# Nanobody replacements against a bacterial amidase

The target is a bacterial N-acetylmuramoyl-L-alanine amidase.

Target sequence: MIMRTITLIIIHCSATPEGRRLDFETCRRDHIRHRGFTDIGYHFYITRDGEIHRGRPLEKVGAHCKNHNRHSIGICYEGGLSEDCTPADTRTLMQKGSMLALLRELRLLFPKALIVGHHDLNPVKPCPCFDAVKEYRF

Starting nanobody (VHH), numbered sequentially along the chain: QLQLVESGGGLVQAGGSLRLSCTASGSYSLMGWFRQGPGKEREFVASIYRSVDPAYYADSVKGRFTISRDNAKNTLYLQMNSLKSEDTAVYYCAAIKSLLRSEKFEHWGKGTRVTVSS

Folding the sequences together gives this model.
Amino acid sequence: MIMRTITLIIIHCSATPEGRRLDFETCRRDHIRHRGFTDIGYHFYITRDGEIHRGRPLEKVGAHCKNHNRHSIGICYEGGLSEDCTPADTRTLMQKGSMLALLRELRLLFPKALIVGHHDLNPVKPCPCFDAVKEYRF
Amino acid sequence: QLQLVESGGGLVQAGGSLRLSCTASGSYSLMGWFRQGPGKEREFVASIYRSVDPAYYADSVKGRFTISRDNAKNTLYLQMNSLKSEDTAVYYCAAIKSLLRSEKFEHWGKGTRVTVSS
Repeated sequence: MIMRTITLIIIHCSATPEGRRLDFETCRRDHIRHRGFTDIGYHFYITRDGEIHRGRPLEKVGAHCKNHNRHSIGICYEGGLSEDCTPADTRTLMQKGSMLALLRELRLLFPKALIVGHHDLNPVKPCPCFDAVKEYRF
Repeated sequence: QLQLVESGGGLVQAGGSLRLSCTASGSYSLMGWFRQGPGKEREFVASIYRSVDPAYYADSVKGRFTISRDNAKNTLYLQMNSLKSEDTAVYYCAAIKSLLRSEKFEHWGKGTRVTVSS
């Protein structure tokens, strides 16, 4: 299989408050119906219970970070806003575990890719509402 | 061809304990236990990733069951304490070999029967 050259793994949040659920199928429908995408824009979506849902296949270009989609993998976790809708690191213990396990596997496939947050490439956004570069320095 | 072999099932009185084991023939990313009681659909019990410590539990077993792993033996365990009659089921070991290729458990053992008598 011919793989895209991947230089970035970009971490996102759904920008949803802790009291609100945004399951995978709803996220996918929103991207298709309201954003005009052909599929969910991310390659992986991690719900608050820690479950990892596959979005686009890895060989497909995502729709998650303008100017950086061609050479990246996009991973989104459900959350990123506190109950009062302000940016916050709302990752559950389960989400933290799932994200780390997923990133370790991705690192084996793409050993030189940089792991960054959306904010590191688009500073006007608080997404993913934690410092991904510092956390995933391994 | 990842193979999963469960052991440790049996007959136990309510309030008792039992430990299930599952040995995998190769590498995996996530392993877990599911169960199917008489006339019921298969349900999630617990899971744990190979590479990180947090374990995940169904609400019905929290505080009574403990999932663990021994990476050197490539073996998954389920310690079941304070067993109840509703825990009677065939228990299946299941695995995801690669998180990059599947979101669903695609590798299953044949199951081990646990019967809890009152």

All structures and outcomes here are computed predictions of the binding interface, not measurements.

## Step 1: Y56L

Would the binder replacement Y56L tighten or loosen the grip on the target?

Result: Loosen it, by prediction. Binder Y56 rests against target M94 and hydrogen-bonds to its backbone, whereas the leucine variant cannot be placed reliably. A purely nonpolar side chain may suit this spot poorly. The starting sequence remains the working design.

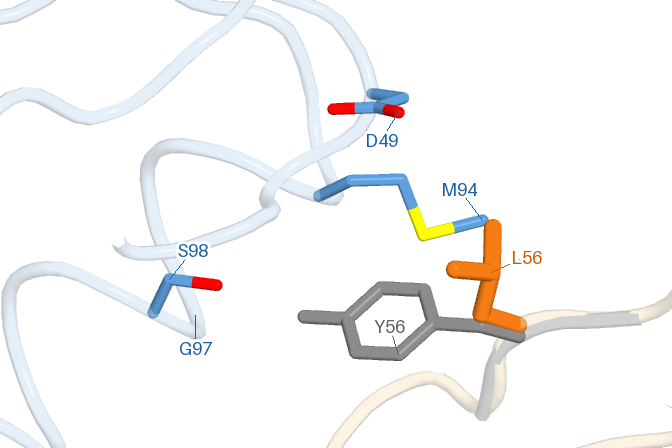
Y56L overlaid on the earlier pose, with the old side chain gray, the new one orange and target residues, including M94 and S98, blue. In every panel, a dashed line is a polar contact in that particular model; the text counts only contacts that most of the models share.

## Step 2: L100Y and R101K

Is the joint effect of L100Y and R101K on predicted affinity enhancing, neutral or detrimental?

Result: Neutral, so neither is kept. Binder L100 touches target E105, L106 and L109, while tyrosine trades E105 for target F44 and L58. Lysine preserves the hydrogen bond from the binder's backbone to target R54, and the backbone of binder S51 gains one to target R104. This hydrophobic patch appears to have room for a ring.

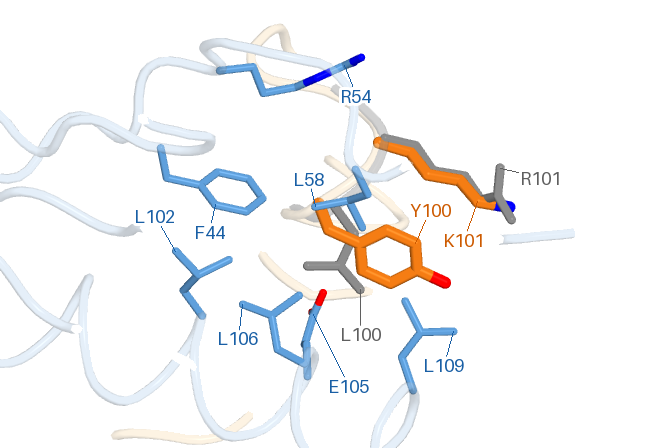
L100Y and R101K with target F44, R54, L58, L106 and L109.

## Step 3: L100D and E103D

How would L100D with E103D change the interaction?

Result: It would greatly weaken the modelled interaction, and both are dropped. Binder L100 normally meets target leucines, while E103 lies against target H53 and bonds to the backbone of R54. The variant has no dependable placement. Charge in a greasy patch and a shorter reach at 103 could each contribute.

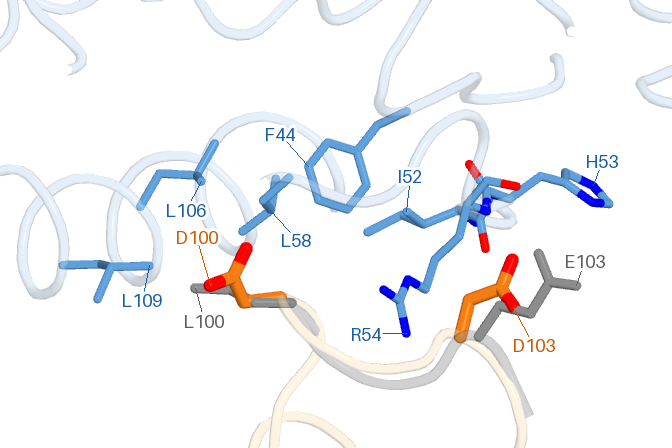
L100D and E103D overlaid on the earlier pose, near target H53, R54, L106 and L109.

## Step 4: S102R and E103S

Which is predicted to bind more tightly, the variant with S102R and E103S or the working design?

Result: Neither; they look equivalent, and the working design stays. Binder position 102 only grazes target R54 as either serine or arginine. S103 gives up glutamate's contacts with target H53 and R54 and merely brushes E51 and I52, suggesting that glutamate is dispensable in this pairing.

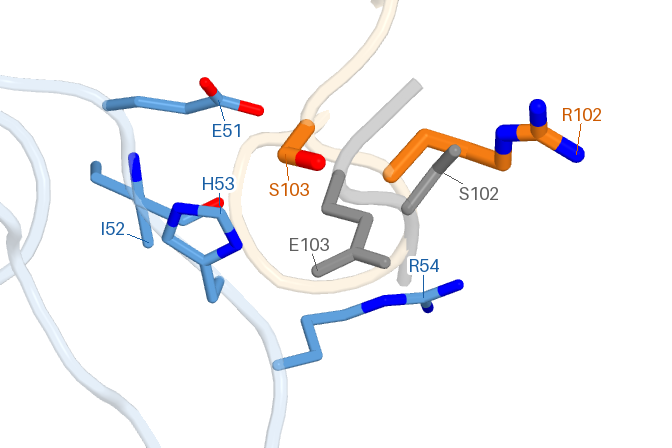
S102R and E103S beside target E51, I52, H53 and R54.

## Step 5: P54V

True or false: P54V makes the nanobody a weaker binder.

Result: False; it is predicted to bind more strongly, and V54 is carried forward. Proline makes no lasting contact, but valine settles against target G97, where the absence of a side chain leaves the helix surface open. Hydrogen bonds also appear from the binder's S51 backbone to target R104 and from binder Y56 to target S98. Removing proline may let the loop fit more closely.

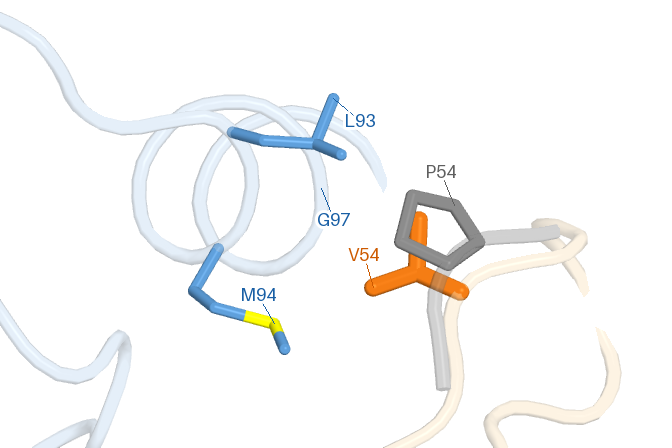
P54V beside target L93, M94 and G97.

## Step 6: E103G

Would E103G tighten or loosen the hold on the target?

Result: The predicted hold loosens, so glutamate stays. Binder E103 lies along target H53 and R54 and bonds to the R54 backbone. With glycine, the binding arrangement is uncertain. It offers that strand no side chain and may make the loop too flexible.

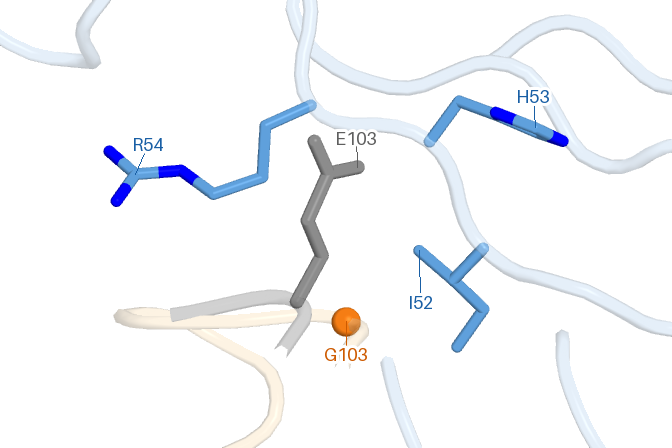
E103G beside target I52, H53 and R54.

## Step 7: E103S and K104D

Are E103S and K104D together enhancing, neutral or detrimental for computed affinity?

Result: Enhancing, and both join the working design. Serine loses glutamate's packing but hydrogen-bonds to the target backbone at I52 as well as R54, which may suit a short polar group. Binder position 104 has no persistent contact before or after, and binder S98 loses its hydrogen bond to target E105. Neither replacement can be credited alone.

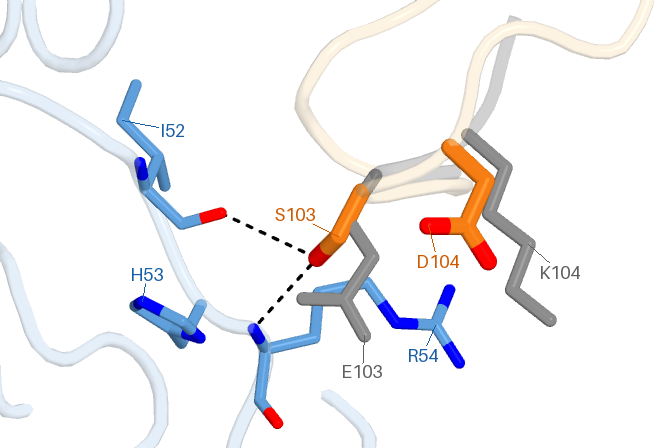
E103S and K104D with target I52, H53 and R54.

## Step 8: S29F

What would S29F do to the interaction?

Result: It is expected to weaken it sharply, so serine stays. Binder S29 hydrogen-bonds to target E105, and no convincing fit emerges with phenylalanine. The ring cannot make that bond and probably crowds the target helix.

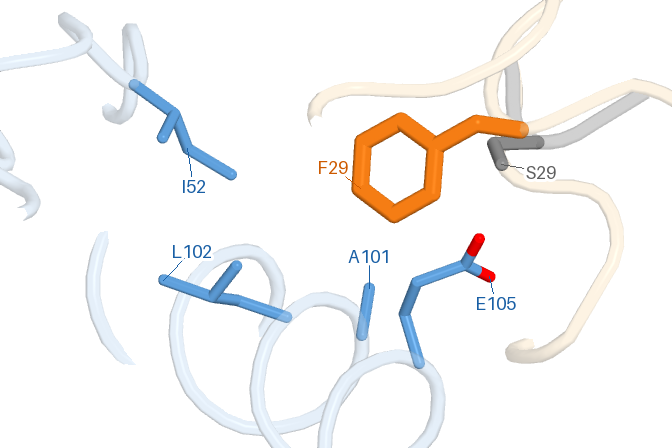
S29F near target I52, A101, L102 and E105.

## Step 9: V54F

Between the V54F variant and the working design, which binds more tightly?

Result: Neither; the predictions are about level, and valine stays. Phenylalanine keeps the contact with target G97 and reaches L93, while binder V52 picks up target R104. The contacts do not explain why this extra packing brings no benefit.

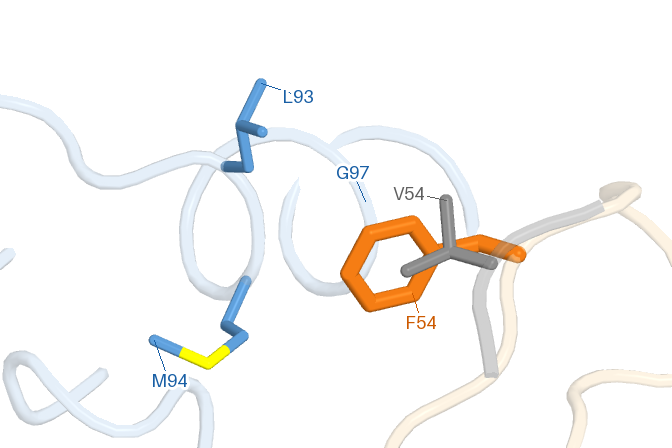
V54F beside target L93, M94 and G97.

## Step 10: Y49D

True or false: Y49D weakens binding.

Result: True; predicted binding is far weaker, and tyrosine is retained. Binder Y49 covers target S98 and A101 and hydrogen-bonds to S98. The aspartate variant finds no clear position, plausibly because a short, charged group cannot supply the ring's surface or reach.

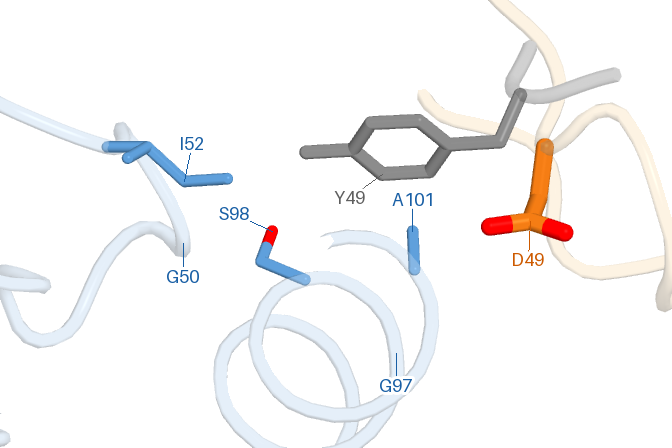
Y49D overlaid on the earlier pose, near target G97, S98 and A101.

## Step 11: L99G

Would L99G make the grip tighter or looser?

Result: Much looser in the model, so leucine stays. Binder L99 nestles among target I52, A101, L102 and E105, and its backbone bonds to E105. The glycine variant cannot be positioned with confidence. It likely leaves a hollow between the target's strand and helix.

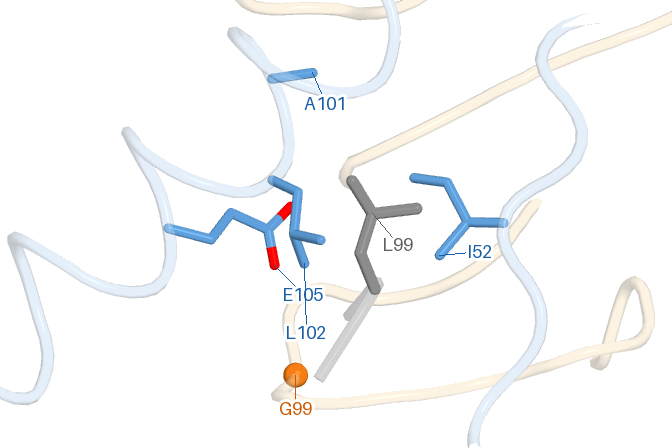
L99G overlaid on the earlier pose, among target I52, A101, L102 and E105.

## Step 12: V52H

How does V52H rate for modelled affinity: enhancing, neutral or detrimental?

Result: Strongly detrimental, and it is discarded. Binder V52 sits against target L100 and A101, whereas histidine leaves the placement unresolved. Its ring may be too large or polar for this nonpolar stretch of helix.

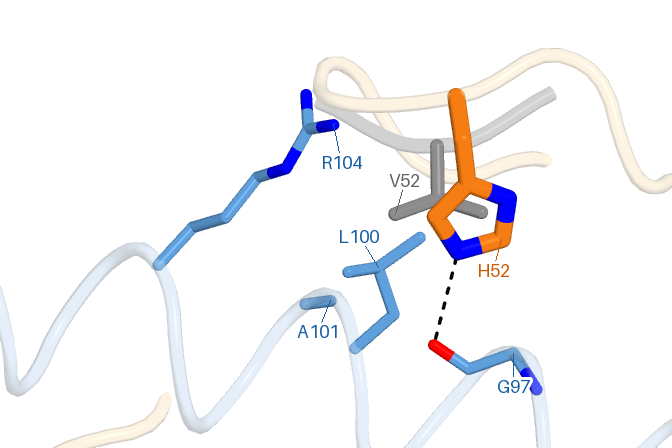
V52H near target G97, L100, A101 and R104.

## Step 13: S51Q

How would S51Q affect the interaction?

Result: It would weaken it, by prediction, so serine remains. Both residues hydrogen-bond through their backbone to target R104, and glutamine also leans against that arginine. These contacts do not account for the decline.

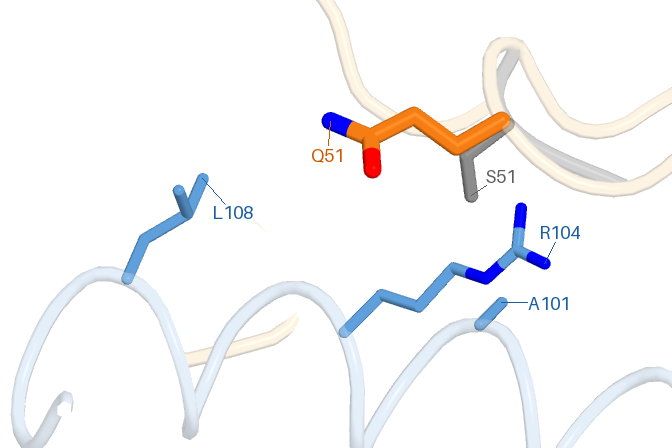
S51Q beside target A101, R104 and L108.

## Step 14: S29P

Which should hold the target more tightly, the S29P variant or the working design?

Result: The working design is predicted to, and it stays. Proline touches target E105 but lacks serine's hydrogen bond. Binder R50 gains a salt bridge to E105, yet binder L99 loses its backbone bond to E105 and its contact with target I52, and binder S103 loses its bond to I52. The disturbance seems to spread to another loop.

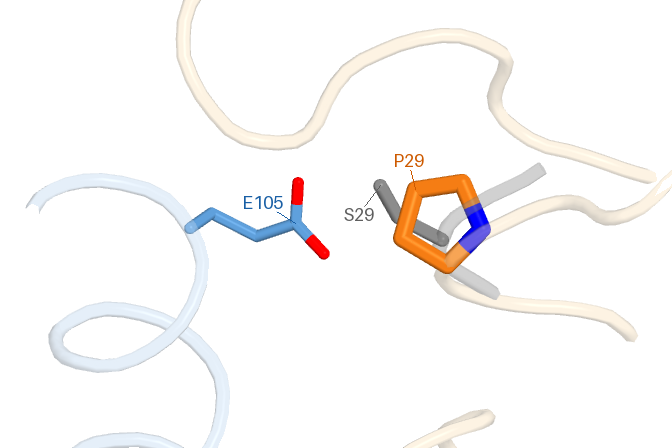
S29P beside target E105.

## Step 15: V52Q

True or false: V52Q gives a weaker binder.

Result: True, by a wide predicted margin, so valine is kept. Its contacts with target L100 and A101 give way to an uncertain arrangement. Together with histidine's result, this suggests that binder position 52 needs a compact, nonpolar side chain.

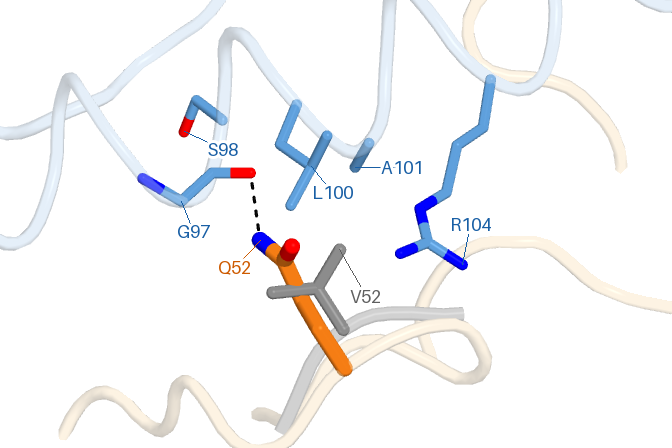
V52Q near target L100, A101 and R104.

## Step 16: R101E

Would R101E tighten or loosen the grip?

Result: Loosen it, as computed, and arginine stays. The backbone hydrogen bond to target R54 survives, and the backbone of binder L100 gains one to R54 too. The contacts leave the loss unexplained, but an acid near a target arginine is evidently no guarantee of improvement.

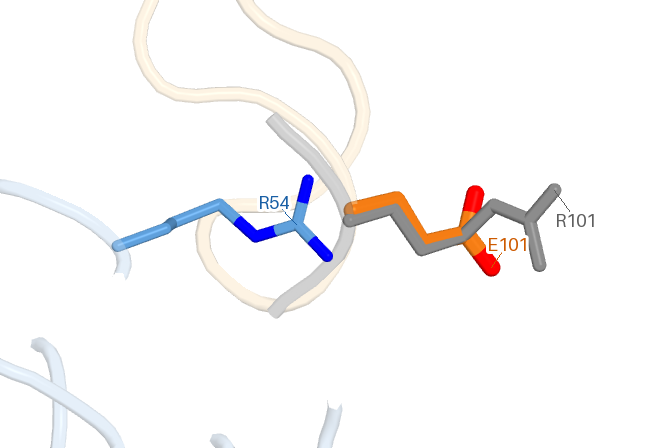
R101E beside target R54.

## Step 17: Y56D

Is Y56D expected to be enhancing, neutral or detrimental for affinity?

Result: Strongly enhancing, and it enters the working design. Aspartate still touches target M94 but gives up tyrosine's hydrogen bonds to the M94 backbone and to target S98. Meanwhile, binder V54 now reaches M94. Since leucine fares worse here on an earlier background, polarity or charge may matter alongside smaller size, though the contacts hardly explain so large a gain.

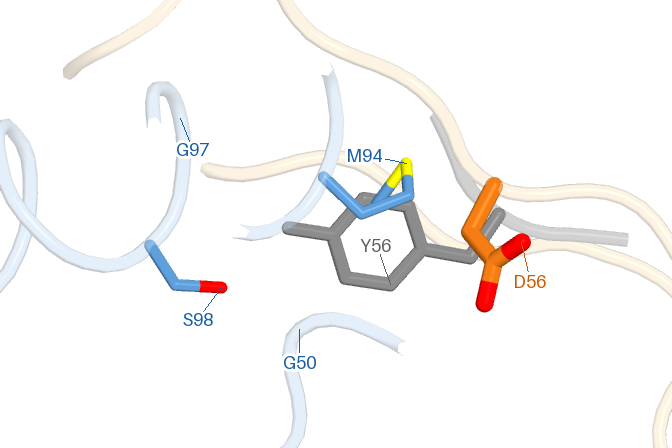
Y56D beside target G50, M94, G97 and S98.

## The best design

The best design carries P54V, Y56D, E103S and K104D. It ranks far above the start, and its interface is predicted with confidence.

Final sequence: QLQLVESGGGLVQAGGSLRLSCTASGSYSLMGWFRQGPGKEREFVASIYRSVDVADYADSVKGRFTISRDNAKNTLYLQMNSLKSEDTAVYYCAAIKSLLRSSDFEHWGKGTRVTVSS

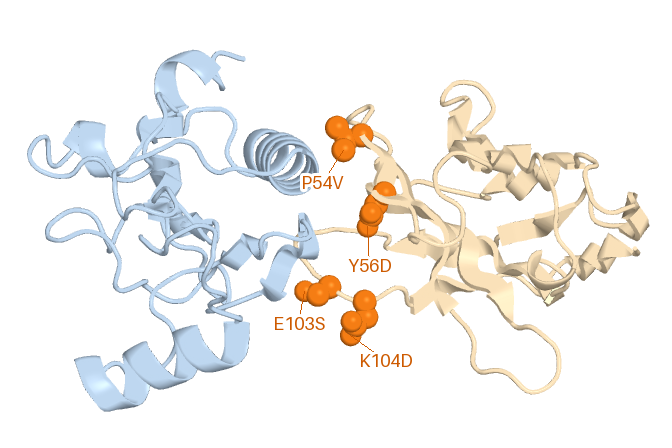
The final complex, with the target pale blue, the binder pale orange and side chains that differ from the start as orange spheres.

## What does this target want from a binder?

The predictions favor close, nonpolar packing around target A101, supplied by the binder's aromatic Y49, compact V52 and aliphatic L99. Binder L100 extends that cover to target L106, and valine or phenylalanine at binder position 54 covers target G97.

Around this core, they favor small polar residues on the binder: S29 bonding to target E105, S51 offering its backbone to target R104, and D56 beside target M94. Along the target's I52 to R54 strand, they prefer arginine to glutamate at binder position 101, and favor S103 paired with D104.

On the binder, the predictions argue against phenylalanine or proline at 29, aspartate at 49, glutamine at 51, larger polar residues at 52, leucine at 56, glycine at 99 or 103, and aspartates at 100 and 103 together.